# Substitutions in a nanobody designed against YbeY

The binder covers a surface of the Bacillota endoribonuclease YbeY made up of exposed β-strands, one face of a helix and a long loop rich in acidic residues and prolines. It is a nanobody, and both chains are numbered sequentially rather than by an antibody scheme.

Target sequence: MQVLWTDAQDRFPLPPHLPELMVELATQVAARLSLDKDTELSLAFVDDEEIQRLNLAFRGKDAPTDVLSFANADEDDLPTPPGAPKLLGDIVISLERAHAQAALFGHSLEREVAFLLVHGLLHLAGYDHDVDNSGEMHELTESILSEAGWRR

Starting nanobody: EVQLVESGGGLVEAGGSLRLSCVASGLPVYYLHTAWFRQVPGQEREFVSHILRFTEPTYYADSVKGRFTISRDNAKNAMYLQMNELKPDDTAVYYCAAVSSGYYDLGNPKAYTFWGQGTQVTVSS

Backbone model:
């Protein structure tokens, strides 16, 4: 998996090593979820204002959130050019909200961002979090983080 | 509705340069996967370049790598194609394309729901 990332906000400094840690985590988790290894992931860090605009534009919900995932569909009769990566999708994380949640829950910013990244990857992999979000999704996210060496 | 308007086509001598513009309306271009395609009469649309939303990675067809550069100006809600070292084989109608929903292969014209009307580029020898 190739992970491309951008810091599209200036409210909070992005720790210098965090993007590399997230690239490593995303690659490890994608393998764990049996995602196509020749895929590309887009990872964007934004603030609450920008994620609220995205949430409204794409979900019809005029509220901030901590993470949004945008999955891509595949067309079986439309082959990918040789050597070109397939686009898995986009994960957009509010660094502002992650910073607030890390402080509230008593873990590092890095740990909170890692949680949101795994949560977003589960959505791109097709996991449903409606009724199950109260227990199953969170348990799976924590289990995957622990397997990847991310402890509280 | 997303609408796309191309401009900047014309006649240019081989080895010359030209810059195409594509102005979007209806959504911010930052929220769109956007691309350039080209078409010679009697042939299917050929992928030239795309730039993805958010992180803005760029991809090029092998025939244009090193000569063409795709870019965006989010403040102007526009996408550009800078074409250098033009060859007669670059003669085509150039189309701006966009999509707001996900598709796994964005080098395929079927991935795109929004298209401009096209602009003619003619490269004389």
């Amino acid at each position: 998996m190739q992970v491309l990332w951008t810091d599209a906000q200036d409210r909070f400094p992005l720790p210098p090593h965090l993007p590399e840690l997230m690239v490593e985590l995303a690659t490890q988790v994608a393998a764990r979820l049996s995602l196509d290894k020749d895929t590309e992931l887009s990872l964007a860090f934004v603030d609450d204002e920008e994620i609220q605009r995205l949430n409204l534009a794409f979900r019809g919900k005029d509220a901030p959130t901590d993470v949004l995932s945008f999955a891509n569909a595949d067309e079986d009769d439309l082959p990918t050019p040789p050597g070109a990566p397939k686009l898995l999708g986009d994960i957009v994380i509010s660094l502002e909200r992650a910073h607030a949640q890390a402080a509230l829950f008593g873990h590092s910013l890095e740990r909170e961002v890692a949680f949101l990244l795994v949560h977003g990857l589960l959505h791109l992999a097709g996991y449903d979090h409606d009724v199950d979000n109260s227990g199953e999704m969170h348990e799976l996210t924590e289990s995957i983080l622990s397997e990847a060496g991310w402890r509280r | 509705e997303v609408q796309l308007v191309e401009s900047g086509g014309g006649l240019v001598e081989a080895g010359g340069s030209l810059r195409l513009s594509c102005v979007a309306s209806g959504l911010p271009v930052y929220y769109l996967h956007t691309a350039w395609f080209r078409q010679v009469p009697g042939q299917e649309r050929e992928f030239v370049s795309h730039i993805l939303r958010f992180t803005e990675p760029t991809y090029y067809a092998d025939s244009v790598k090193g000569r063409f550069t795709i870019s965006r100006d989010n403040a102007k809600n526009a996408m550009y194609l800078q074409m250098n070292e033009l060859k007669p084989d670059d003669t085509a109608v150039y189309y701006c394309a966009a999509v707001s929903s996900g598709y796994y292969d964005l080098g395929n014209p079927k991935a795109y729901t929004f298209w401009g009307q096209g602009t003619q580029v003619t490269v004389s020898s």

Initially, CDR1 meets the helix, CDR2 lies mainly across the strands and CDR3 follows the loop. Each step makes one substitution in the parent sequence, meaning the best design so far. All structures and binding effects described here are computed predictions, not experimental measurements.

## Arginine 53 to histidine

The binder's Arg53, in CDR2, forms a salt bridge with Asp90 on a target strand. The modeled complex suggests that histidine here greatly loosens binding, and the parent sequence stands. No reliable pose emerges. Shorter and mostly uncharged, histidine probably cannot replace the ion pair.

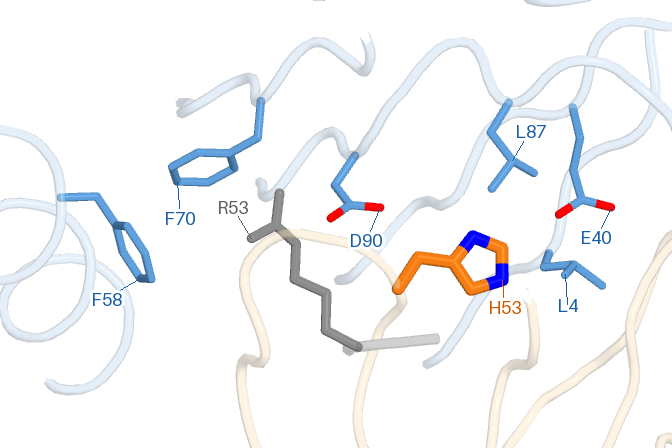
Arginine 53 to histidine near target Phe70 and Asp90, with the old side chain gray, the new one orange and target residues blue. Each close-up shows one of several predicted models, with close polar atoms joined by dashes; the discussion ignores those that don't recur across predictions.

## Asparagine 108 to lysine

Asn108, in CDR3, only grazes Leu78 of the target loop. It would seem that lysine leaves predicted affinity lower, so asparagine stays. The variant cannot be placed with confidence, and so marginal an original contact does not explain the loss.

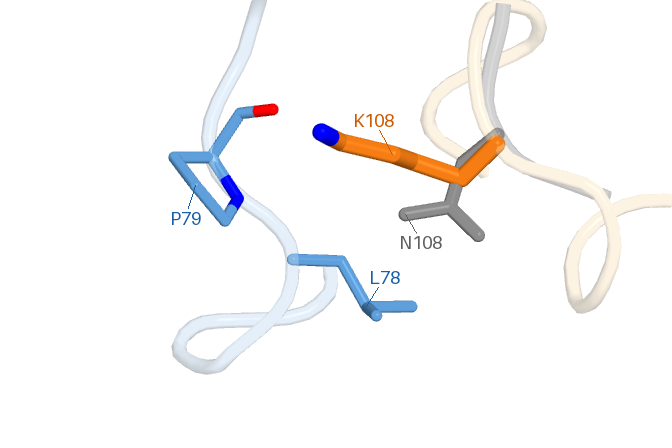
Asparagine 108 to lysine, overlaid on the parent pose beside target Leu78 and Pro79.

## Tyrosine 31 to phenylalanine

In CDR1, Tyr31 rests against Leu54, Ala57 and Phe58 of the target helix and hydrogen-bonds to its Glu50. Swapped into the parent sequence, phenylalanine impairs predicted binding and is discarded. Its docking is uncertain. Since only the hydroxyl is removed, the bond to Glu50 probably helps to position the ring.

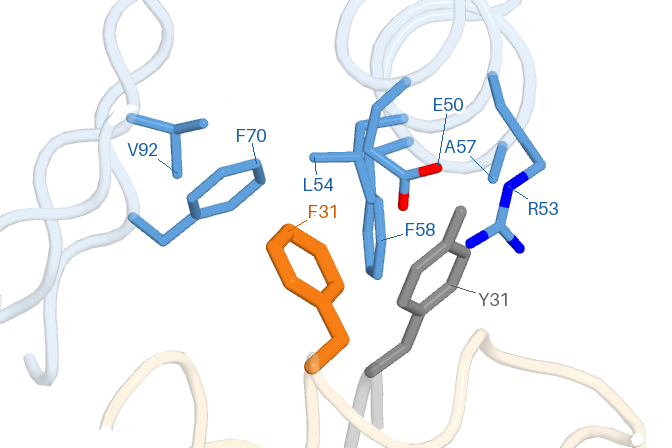
Tyrosine 31 to phenylalanine with target Glu50, Leu54, Ala57 and Phe58.

## Tyrosine 104 to aspartate

Tyr104, in CDR3, lies against target Asn72, Asp74, Lys86 and Leu87, and makes a main-chain hydrogen bond with Ala73. The model suggests that aspartate weakens binding, leaving the parent sequence in place. No dependable arrangement is found. A carboxylate may be repelled by the target's Asp74 and Glu75.

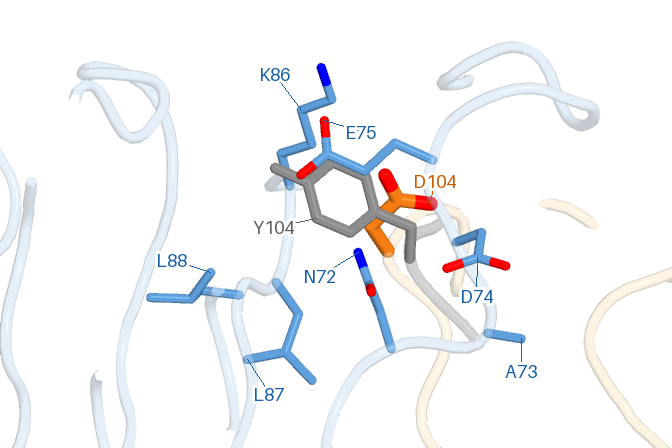
Tyrosine 104 to aspartate among target Asn72, Asp74, Glu75, Lys86 and Leu87.

## Tyrosine 59 to lysine

The CDR2 residue Tyr59 hydrogen-bonds to target Glu40 and leans on Pro85. Lysine appears to leave predicted affinity lower and is not kept. The model settles on no clear pose. Although lysine could in principle pair with Glu40, it lacks the flat ring that probably suits the proline.

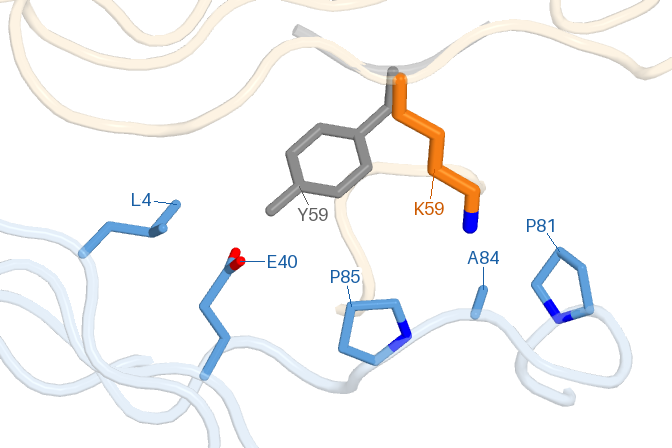
Tyrosine 59 to lysine, overlaid on the parent pose near target Glu40 and Pro85.

## Threonine 55 to lysine

Thr55, in CDR2, fits against the target's strand residues Leu4, Trp5, Thr6 and Ser42, hydrogen-bonding to the serine. Placed in the parent sequence, lysine severely impairs predicted binding, so threonine remains. The complex has no trustworthy geometry. A long, charged side chain is probably hard to accommodate so close to the sheet.

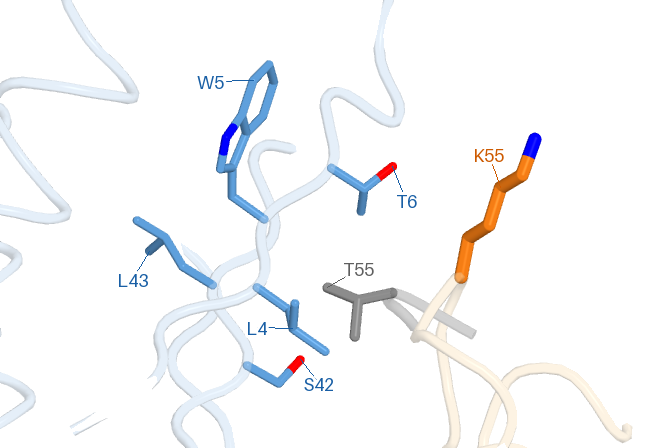
Threonine 55 to lysine, overlaid on the parent pose against target Leu4, Trp5, Thr6 and Ser42.

## Tyrosine 103 to arginine

Tyr103, in CDR3, hydrogen-bonds through its backbone to target Asn72. The modeled complex suggests that arginine greatly tightens binding, and this variant becomes the parent sequence. The backbone bond persists, and the binder's Arg53 now also presses against Asp90. These contacts hardly account for so large a gain, although a positive charge plausibly complements the acidic loop.

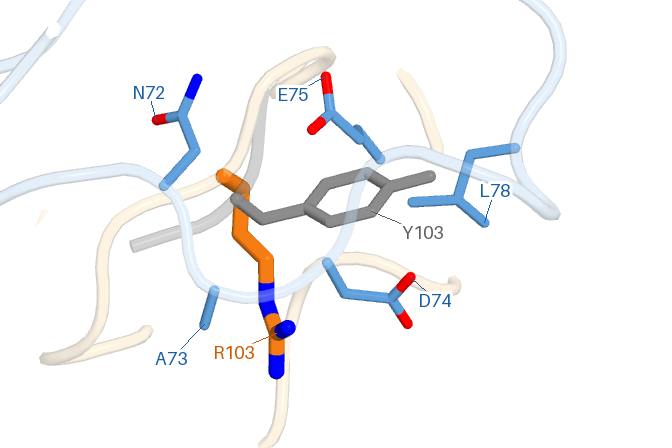
Tyrosine 103 to arginine beside target Asn72, Asp74 and Glu75.

## Glycine 102 to serine

Gly102, in CDR3, shares a main-chain hydrogen bond with target Ala73. It would seem that serine leaves predicted affinity lower, and glycine is retained. Ser102 merely brushes target Ala71, Asn72 and Ala73, while the binder's Arg103 and Tyr104 lose their respective bond and packing with Asn72. Even a small side chain may disturb how CDR3 sits.

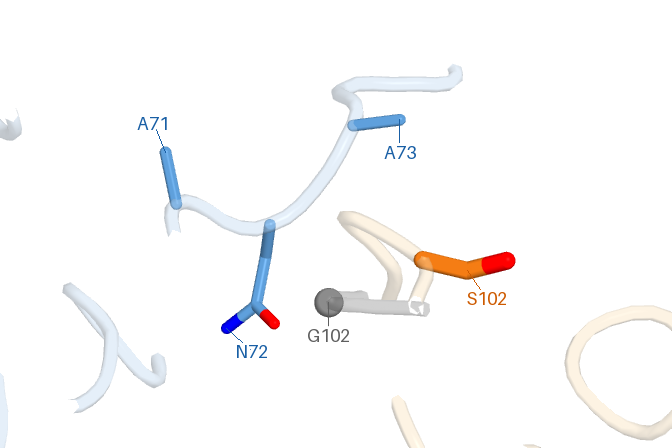
Glycine 102 to serine with target Ala71, Asn72 and Ala73.

## Tyrosine 59 to aspartate

In the current parent sequence, the binder's Tyr59 lies along target Gly83, Ala84 and Pro85. Swapped in, aspartate sharply impairs predicted binding and is dropped. No convincing pose results. As with lysine, the ring is missing, and a negative charge near the target's Glu40 may add to the cost.

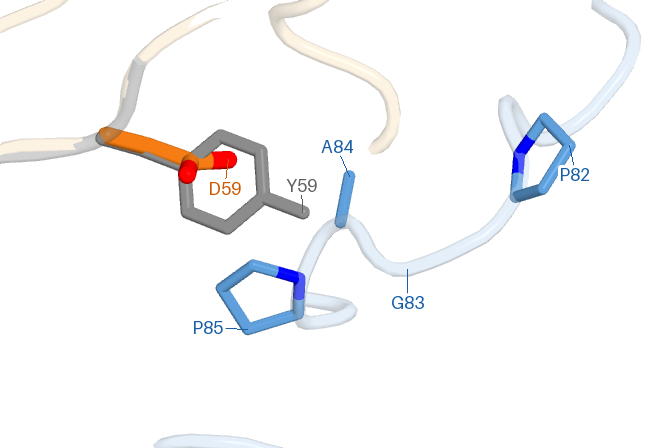
Tyrosine 59 to aspartate, overlaid on the parent pose beside target Gly83, Ala84 and Pro85.

## Aspartate 105 to asparagine

Asp105, in CDR3, has only glancing contact with the target loop from Leu78 to Pro81. The model suggests that asparagine tightens binding, and the substitution is carried forward. Asn105 hydrogen-bonds to the backbone of target Leu78. The likely advantage is that its amide can donate to a carbonyl, as a carboxylate cannot, while shedding a negative charge near an acidic loop.

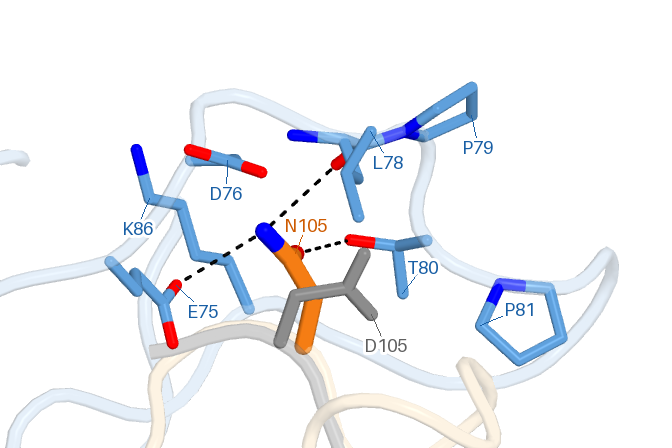
Aspartate 105 to asparagine along target Leu78, Pro79, Thr80 and Pro81.

## Threonine 55 to valine

The binder's Thr55 still contacts target Leu4, Trp5, Thr6 and Ser42, with its hydrogen bond to the serine intact. Valine appears to leave predicted affinity much lower, so the parent sequence is unchanged. Val55 touches the same residues but cannot make that bond. Elsewhere, the binder's Tyr59, Ser100 and Asn105 lose contacts with Ala84, Phe58 and Leu78, respectively. Because valine nearly matches threonine in shape, the hydroxyl probably helps to align the whole interface.

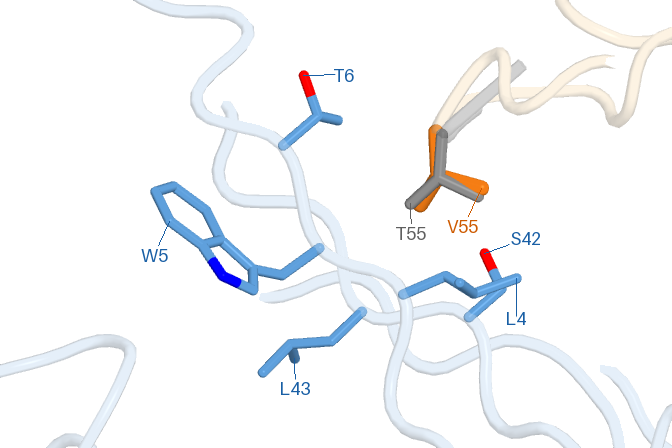
Threonine 55 to valine against target Leu4, Trp5, Thr6 and Ser42.

## Tyrosine 104 to serine

The binder's Tyr104 now lies against target Asn72, Glu75 and Lys86 and shares a main-chain hydrogen bond with Leu87. Introduced into the parent sequence, serine boosts predicted binding and is adopted. Ser104 keeps the Leu87 bond and engages Asp74 through both backbone and hydroxyl, while the neighboring Arg103 settles against that same target residue. The ring is thus dispensable. A small, neutral donor seems to suit Asp74, whereas the aspartate tried earlier would repel it.

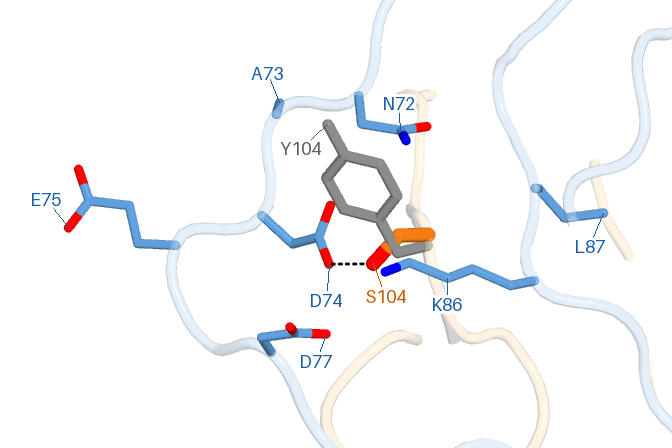
Tyrosine 104 to serine with target Asn72, Asp74, Lys86 and Leu87.

## Serine 104 to glycine

The newly adopted Ser104 hydrogen-bonds to target Asp74 and the main chain of Leu87. The modeled complex suggests that glycine greatly loosens binding, and serine stays. The backbone of Gly104 bonds to target Asn72 and Ala73 instead, and the binder's Arg103 and Arg53 lose their packing against Asp74 and Phe70, respectively. Smallness alone is insufficient: the hydroxyl probably holds CDR3 in place, and glycine may make it too flexible.

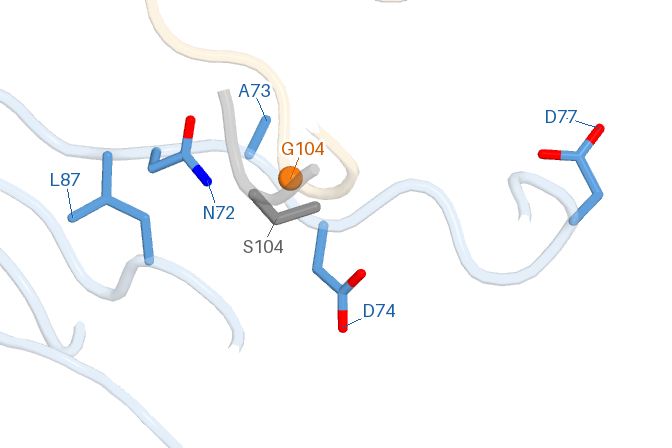
Serine 104 to glycine near target Asn72, Ala73, Asp74 and Leu87.

## Glycine 102 to serine, with Asn105 and Ser104 present

The binder's Gly102 still shares its main-chain bond with target Ala73. It would seem that serine again leaves predicted affinity lower, and it is not adopted. This time Ser102 keeps that bond and adds others to target Asp90 and the Phe70 backbone. The binder's Tyr31, Arg103 and Ser104 also gain contacts, but its Leu52 loses packing with Leu87, and its Arg53 with Phe70 and Asp90. In both backgrounds, serine appears to displace existing contacts, a cost that new hydrogen bonds do not repay here.

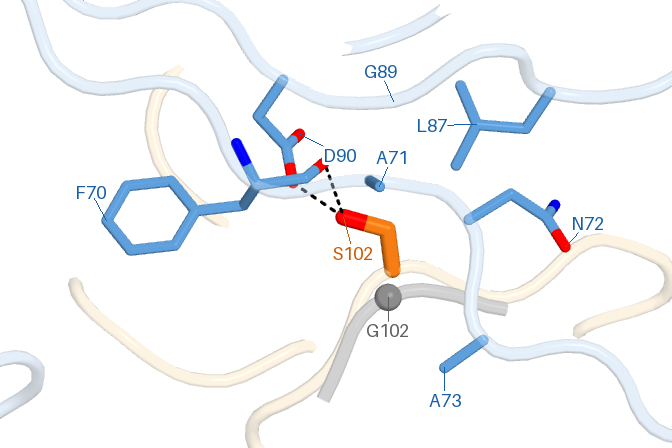
Glycine 102 to serine among target Phe70, Ala73 and Asp90.

## Glycine 107 to aspartate

Gly107, in CDR3, makes only faint contact with target Pro81. Swapped into the parent sequence, aspartate impairs predicted binding and is set aside. Asp107 finds no lasting partner. The binder's Ser104 gains bonds to Asp76, but its Thr55, Tyr59 and Ser100 lose packing against Leu4, Pro85 and Phe58, respectively. The added charge or reduced backbone freedom may shift the binder.

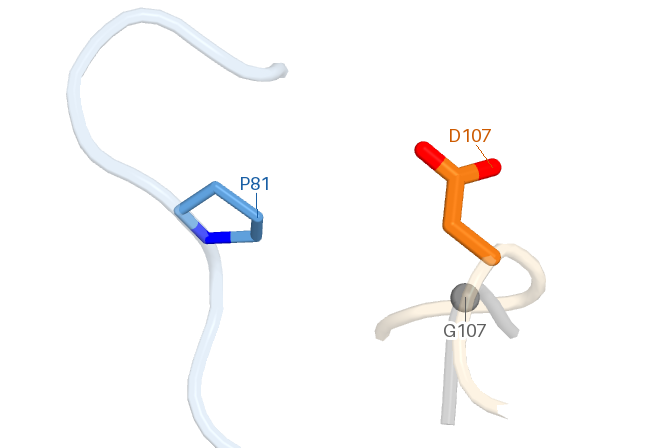
Glycine 107 to aspartate beside target Pro81.

## Tyrosine 59 to isoleucine

Here the binder's Tyr59 hydrogen-bonds to target Glu40 and rests on Pro85. The model suggests that isoleucine loosens binding, so tyrosine is kept. Ile59 makes no persistent contact. The binder's Tyr30, Arg103 and Ser104 pick up contacts with Glu50 or Asp76, while packing against target Phe58, Phe70 and Asp74 is lost. Taken with lysine and aspartate, this implies that neither charge nor aliphatic bulk replaces a hydroxyl-bearing ring.

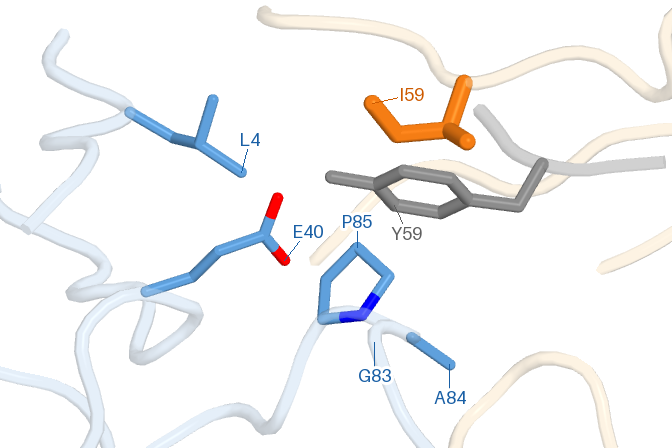
Tyrosine 59 to isoleucine near target Glu40 and Pro85.

## Asparagine 105 to aspartate

The binder's Asn105 now hydrogen-bonds to the backbone of target Leu78 and Pro79 and lies against Thr80. Restoring aspartate appears to leave predicted affinity lower, so asparagine remains. Asp105 still touches Thr80 and bonds to its backbone instead, while the binder's Arg103 and Ser104 lose their hold on Asp74. The preference for the amide therefore holds in both directions, probably because it can donate to the loop's carbonyls.

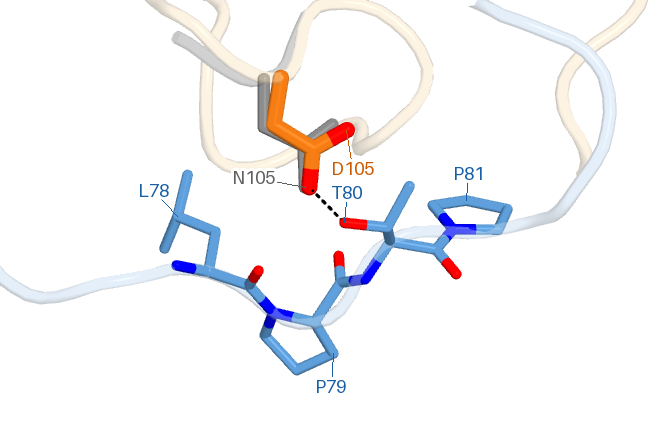
Asparagine 105 to aspartate with target Leu78, Pro79 and Thr80.

## The resulting design and what YbeY favors

The best design carries tyrosine 103 to arginine, tyrosine 104 to serine and aspartate 105 to asparagine. It is predicted to bind far better than the starting nanobody, and its interface is modeled with confidence.

Final nanobody: EVQLVESGGGLVEAGGSLRLSCVASGLPVYYLHTAWFRQVPGQEREFVSHILRFTEPTYYADSVKGRFTISRDNAKNAMYLQMNELKPDDTAVYYCAAVSSGRSNLGNPKAYTFWGQGTQVTVSS

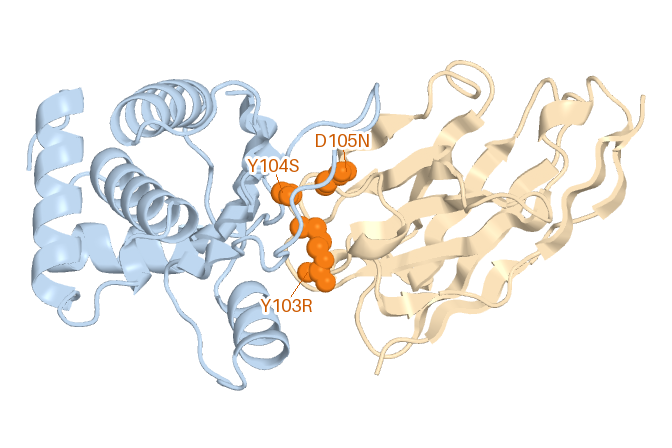
The whole final complex, with YbeY pale blue, the nanobody pale orange and the substituted side chains as orange spheres.

On the target's helix and strands, the predictions favor side chains that combine close packing with a specific polar contact. The binder's Tyr31 reaches Glu50, Arg53 pairs with Asp90, Thr55 bonds to Ser42, and Tyr59 spans Glu40 and Pro85. Its Phe54 covers target Leu54, Phe70 and Val92, while Leu52 and Leu106 meet Leu87, although these nonpolar positions remain untested.

Along the acidic loop, the predictions favor a positive charge and compact, neutral hydrogen-bond donors in the binder: arginine at 103, serine at 104 for the target's Asp74, and asparagine at 105 for the backbone of Leu78 and Pro79. Glycine is preferred at 102 and 107. They argue against aspartate at 59, 104, 105 or 107, against lysine at 55, 59 or 108, against histidine at 53, and against removing the hydroxyl at 31, 55, 59 or 104.